# Editing a minibinder against a PIN domain protein

The target is a PIN domain protein from Sphingobacteriaceae.

Target sequence: MKNVFVDTNILIDLLADRPPFSKFAIEIFNLAEKKQVRLFTSSHSYATTHYLLKKHVGEKELRELLYSLLDFIDLISIDKSIIKKSLLSNHKDFEDAIQIFAANSIVGMDFIITRNLKDFKNAGIIVLPPDEVIQFL

Starting binder: NRENMTYKERVLELYDLMLKRRRKRLAISPGEEWPGGGASAEDIREVIQQLEDSKQDFIKRNQ

All structures and changes in binding described here are computed predictions, not laboratory measurements.

## F58K

Binder F58, in helix 2, rests against target E33. Does a lysine here affect binding?

It seems to: predicted binding weakens. Lysine could in principle pair with the glutamate, but the variant cannot be placed reliably on the target, so the cause is unclear.

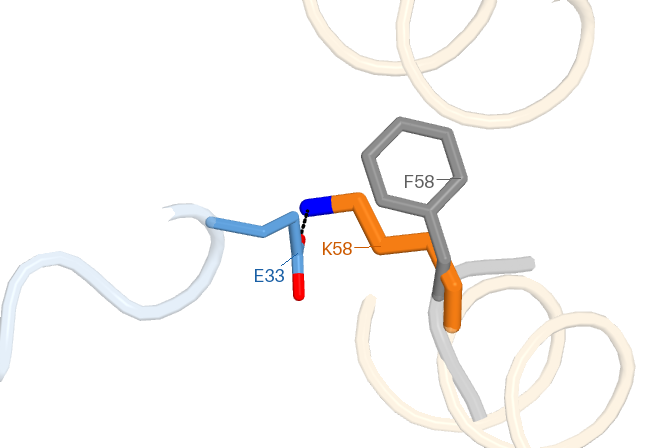
F58K beside target E33, with the old side chain gray, the new one orange and target residues blue. Dashes in these pictures mark polar contacts in a single prediction; the discussion ignores those that don't recur across predictions.

## L14P, L17K and L51F

In helix 1, binder L14 touches target F29, S68, L69 and F72, and binder L17 meets target E64 and L65. In helix 2, L51 lies against target I26. Would proline, lysine and phenylalanine, respectively, be preferred?

No, the baseline is predicted to bind far better. No trustworthy pose emerges. Proline may disrupt helix 1, though the edits cannot be judged separately.

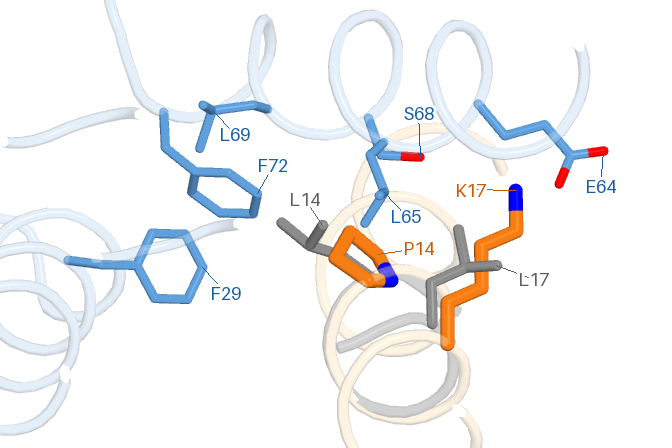
L14P and L17K laid onto the earlier pose, near target F29, E64, L65, S68, L69 and F72.

## L14S and R21V

Serine replaces binder L14 at the patch around target F29 and F72, and valine replaces R21, a helix 1 residue touching target V57. Gain, loss or wash?

A large predicted gain, and both edits enter the baseline. Binder S14 hydrogen-bonds to target S68, while V21 contacts target A16 and V57, nonpolar neighbors that plausibly suit valine. Binder K20 gains a salt bridge to target E61, and R22 loses its own to target D17.

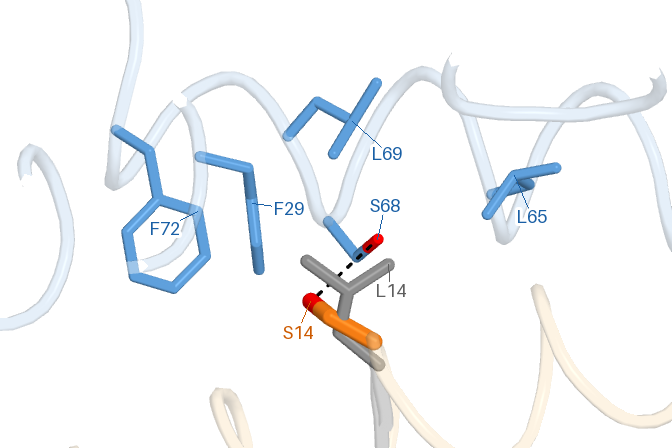
L14S among target F29, L65, S68, L69 and F72.

## R2V, M18E and E46D

The binder's loop residue R2 touches target Y67 and S68, M18 in helix 1 meets target L14, L15 and F29, and E46 in helix 2 meets target P19. Which way do these edits move binding?

Sharply downward, in the prediction. Binder V2 only grazes target Y67, D46 has no stable partner, and E18 lies against target L65. Placing a carboxylate among hydrophobic residues is probably part of the cost.

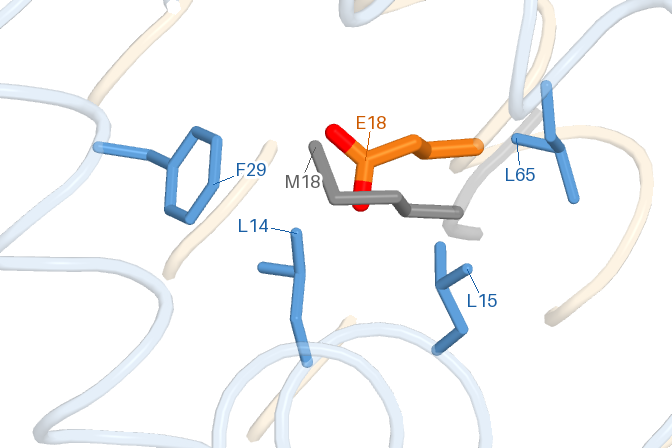
M18E with target L14, L15, F29 and L65.

## M18Y and R22Y

Binder M18 sits on the target's hydrophobic patch. A turn along helix 1, R22 hydrogen-bonds to target S22 and the backbone of target D13, L14, L15 and D17. Do tyrosines at both positions make a better or a worse binder?

A much worse one, as modelled. Binder Y18 meets target L15 and L65. Y22 bonds to the backbone of target L14, A16 and D17, but its hydroxyl may be a poor substitute for arginine's charged group.

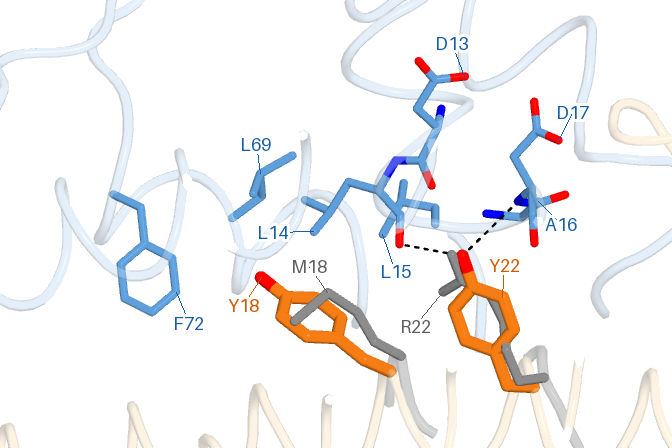
R22Y and M18Y with target D13 through D17, L69 and F72.

## W34F, G36Q and S54D

In the binder's central loop, W34 touches target H56 and bonds to the backbone of target A16, while the G36 backbone bonds to target R18. S54 in helix 2 bonds to target N30. Does editing all three affect binding?

Apparently so: predicted binding falls steeply. Binder F34 and Q36 make no lasting contact, and D54 touches target N30 without the hydrogen bond. A loosened loop is a likely contributor.

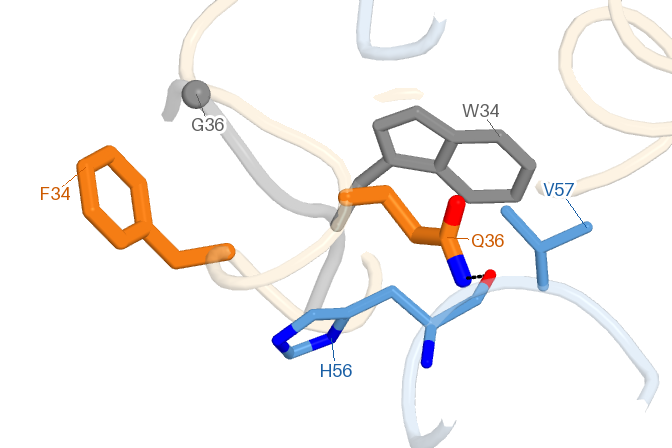
W34F and G36Q near target H56 and V57, with the old binder laid onto the new pose.

## M18F and R22F

Binder M18 contacts target L14, L15 and F29, and R22 grips the nearby target backbone. Would phenylalanines be preferred at both sites?

No, the baseline is expected to bind better. Binder F18 reaches target L15, L65 and L69. F22 still lies against target L15 and A16, but its ring cannot donate arginine's hydrogen bonds, which may explain some of the loss.

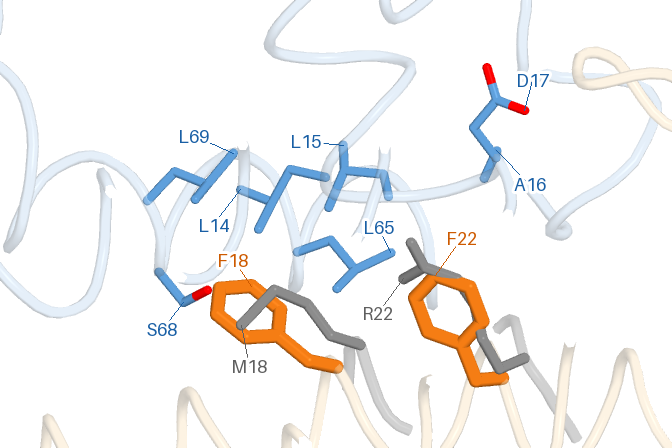
R22F and M18F with target L14 through D17, L65, S68 and L69.

## V11E

Binder V11, in helix 1, leans on target F72. Is glutamate a gain, a loss or a wash?

A predicted loss. Binder E11 still touches target F72 but brings its negative charge close to target E33, so repulsion is the likely reason. The hydrogen bond from binder S14 to target S68 also disappears.

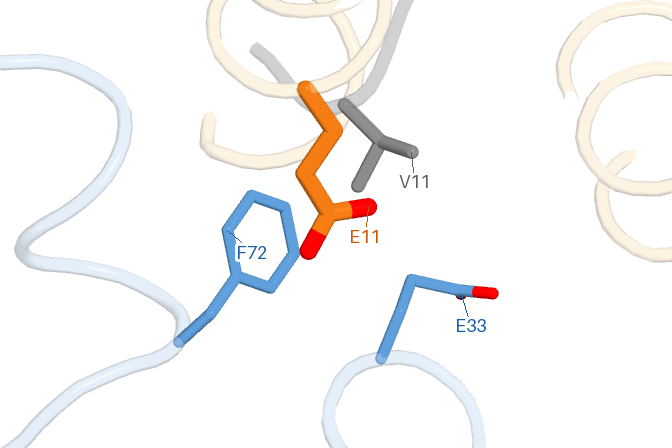
V11E with target E33 and F72.

## A39S and L51I

Binder A39, in the loop, touches target R18, and binder L51 touches target I26. In which direction do serine and isoleucine take binding?

Downward, according to the prediction. Binder S39 only brushes target R18, while I51 stays against target I26. Elsewhere, binder R25 loses its salt bridge to target D17. These contacts do not reveal which edit is responsible.

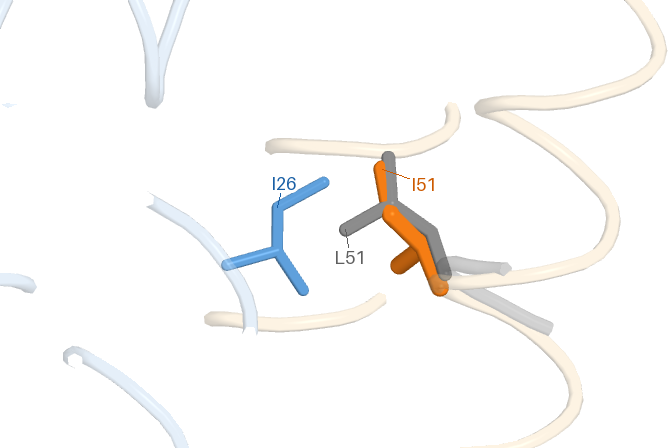
L51I beside target I26.

## M18K

Binder M18 lies against target L14, L15 and F29. Does lysine make this a better or a worse binder?

A better one, as computed, and M18K joins the baseline. Binder K18 keeps contact with target L14 and L15, presumably through its hydrocarbon stem, while both it and binder Y15 lose target F29. With no new contact appearing, the improvement has no evident explanation.

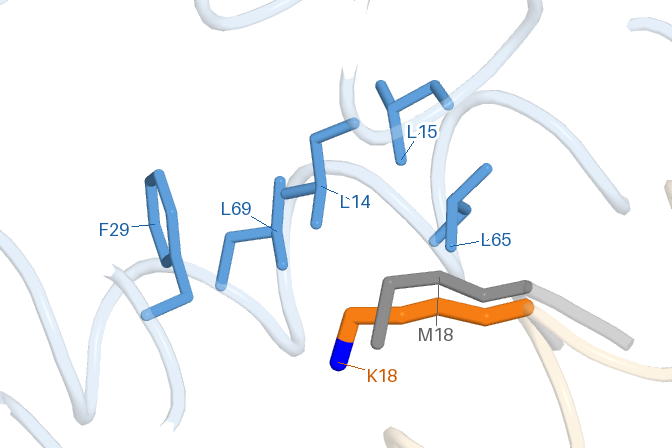
M18K among target L14, L15, F29, L65 and L69.

## S14L

Binder S14 hydrogen-bonds to target S68 and touches target F72. Does restoring the original leucine affect binding?

It appears to: modelled binding weakens greatly. The leucine contacts target F29, S68, L69 and F72 but gives up the hydrogen bond, and its fit may be too poor to compensate. This suggests that serine contributed to the earlier gain alongside R21V.

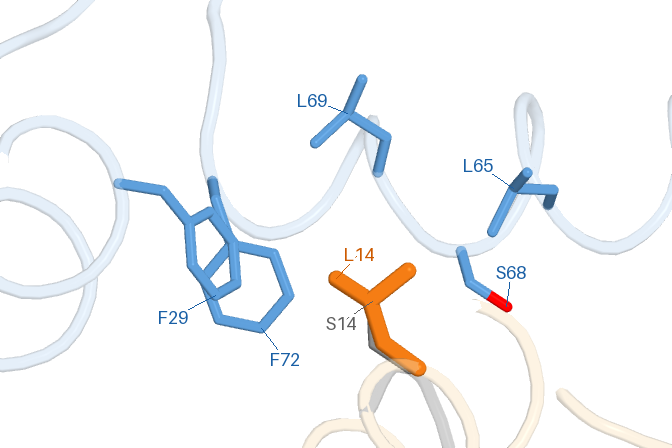
S14L among target F29, L65, S68, L69 and F72.

## A39S

This step changes only binder A39, the loop residue resting on target R18. Would serine be preferred over the baseline?

No; the two are predicted to bind about equally, and alanine stays. Binder S39 again scarcely reaches target R18, so that contact seems dispensable. L51I becomes the likelier cause of the earlier paired loss, although the baseline has since changed.

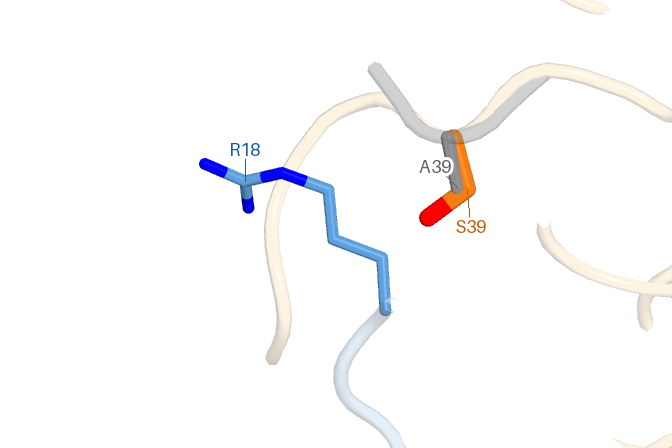
A39S beside target R18.

## Y7N, V11M and R61N

In helix 1, binder Y7 skims target E33, K35, D71 and F72, and V11 touches target F72. In helix 2, R61 forms a salt bridge with target E33 and lies against target K34. Are these edits a gain, a loss or a wash?

A large computed loss. Binder M11 touches target E33 and F72, but N7 only grazes target K35 and N61 has no steady partner. Losing the salt bridge may matter, as may the lost bond between binder S14 and target S68.

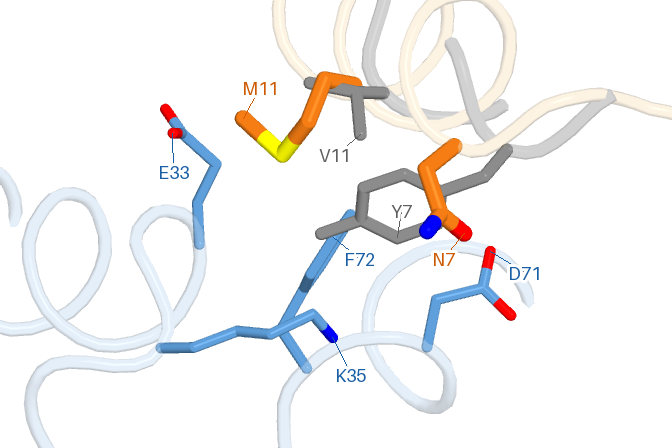
V11M and Y7N with target E33, K35, D71 and F72.

## W34N and E46F

Binder W34 holds the loop against target A16 and H56, and binder E46 touches target P19. Where does binding go with asparagine and phenylalanine in their places?

Far downward, by prediction. The pose is too uncertain to read contacts from. Removing tryptophan's broad ring could unseat the loop, but E46F may also contribute.

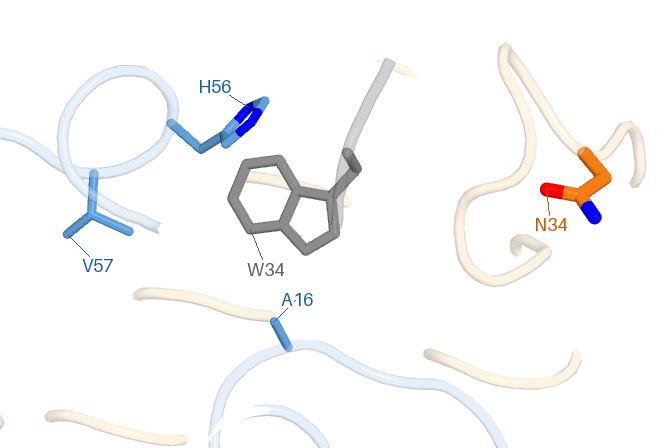
W34N laid onto the earlier pose, near target A16, H56 and V57.

## R10K, S14F and K18M

Along binder helix 1, R10 forms a salt bridge with target D71, S14 bonds to target S68, and K18 touches target L14 and L15. Do these edits yield a better or a worse binder?

A better one in the prediction, and all three pass into the baseline. Binder K10 keeps the salt bridge, M18 meets target L14 and F29, and F14 spreads across target L14, L15, F29, L65, S68, L69 and F72. The ring may fill this patch well enough to repay the lost hydrogen bond where leucine does not, though its effect is not isolated.

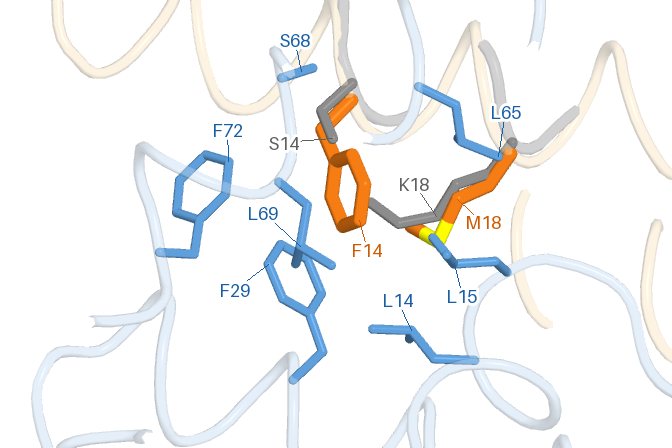
S14F and K18M among target L14, L15, F29, L65, S68, L69 and F72.

## Q50I and S54T

In helix 2, binder Q50 touches target K23 and I26 and bonds to the K23 backbone, while binder S54 bonds to target N30. Do isoleucine and threonine affect binding?

They don't appear to: predicted binding is similar, and the baseline stays. Binder I50 touches target K23 and I26, and T54 touches target I26 and N30. Added nonpolar contact may offset the lost hydrogen bonds.

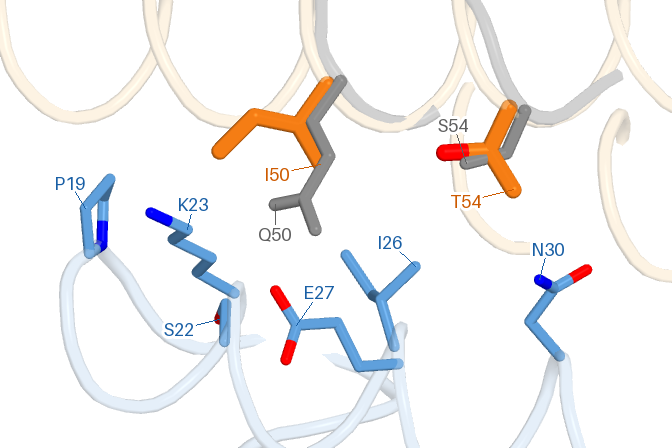
Q50I and S54T with target P19, S22, K23, I26, E27 and N30.

## Q50R

Would arginine be preferred to binder Q50, which lies along target K23 and I26?

No; neither is expected to bind better, so glutamine remains. Binder R50 keeps both neighbors without the backbone hydrogen bond, and binder S54 loses its bond to target N30. Those bonds again seem to add little.

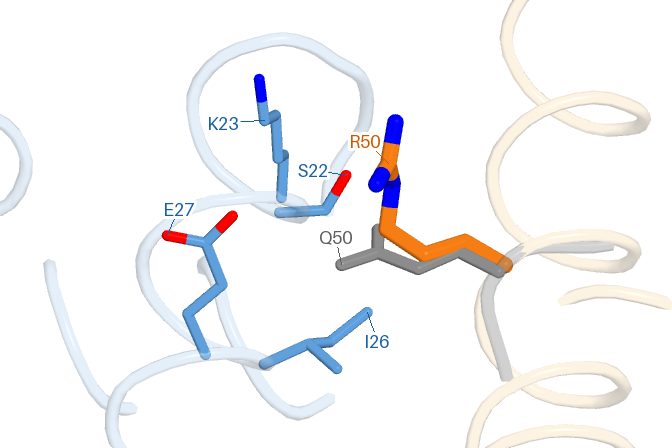
Q50R with target S22, K23, I26 and E27.

## R22L, P35D and D43A

Binder R22 bonds to the backbone of target D13, L14, L15 and D17. Loop residue P35 nestles against target I12, L52, L53 and H56, and D43 in helix 2 skims target R18 and P19. Is the trio of edits a gain, a loss or a wash?

A heavy predicted loss. Binder L22 merely touches target D17, D35 bonds to target H56 but leaves the hydrophobic residues, and A43 meets target P19. The missing backbone bonds and loop packing are both plausible causes.

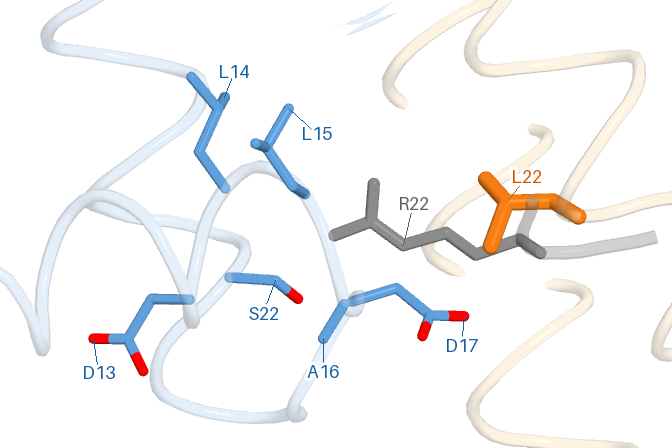
R22L with target D13 through D17 and S22.

## V11L, Y15I and R25H

In helix 1, binder V11 touches target E33 and F72, Y15 rests on target F29 and bonds to target N30, and R25 bonds to the backbone of target A16. Which way does binding move in this step?

Steeply downward, as modelled. Binder L11 adds contact with target F29, but I15 has no stable partner and H25 hardly reaches target A16. Binder K10 also loses its salt bridge to target D71. The shorter side chains at 15 and 25 may fail to span the gap.

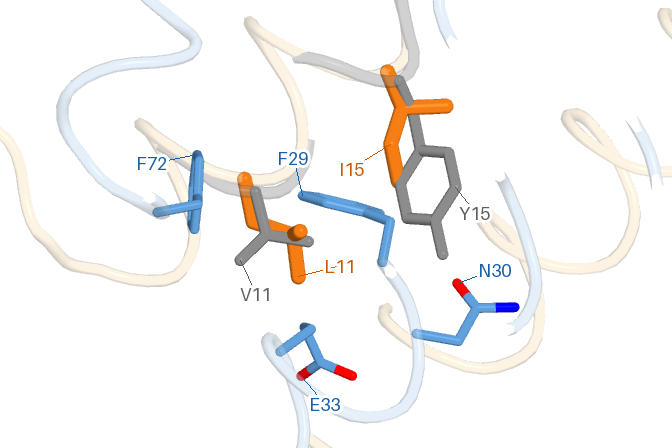
V11L and Y15I with target F29, N30, E33 and F72.

## What does this target want from a binder?

The best design in the series comes from the R10K, S14F and K18M step. It differs from the start by R10K, L14F and R21V and is predicted to bind far better, with a confidently modelled interface.

Final binder: NRENMTYKEKVLEFYDLMLKVRRKRLAISPGEEWPGGGASAEDIREVIQQLEDSKQDFIKRNQ

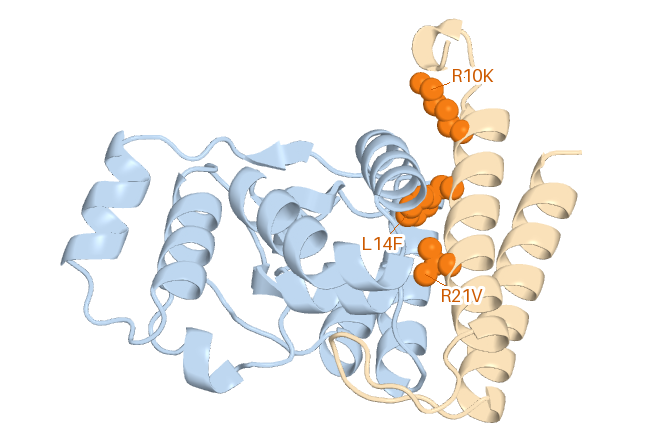
The final complex, with the target pale blue, the binder pale orange and side chains that differ from the start as orange spheres.

The predictions favor a first helix that covers the hydrophobic patch around target F29, L69 and F72. At binder position 14, phenylalanine features in the best design, yet serine outranks leucine, so hydrophobicity alone is no guide. Position 18 suits a long, flexible chain, with lysine ahead of methionine when compared directly alongside S14. The favored design also has small nonpolar valines at 11 and 21, and tyrosine at 15 reaching target F29 and N30.

Around that core, the predictions favor keeping binder R22 against the target backbone from D13 to D17, W34 and P35 against the surface around target H56, and F58 beside target E33. Positive residues at binder positions 10 and 61 pair with target D71 and E33. Much of this rests on combined edits, so individual contributions are uncertain. Binder positions 39, 50 and 54 tolerate some change.

The predictions disfavor glutamate at binder position 11, leucine at 14 and lysine at 58. With less certainty, they also argue against proline within helix 1, acidic or aromatic residues at 18, and replacing binder R22, W34 or L51.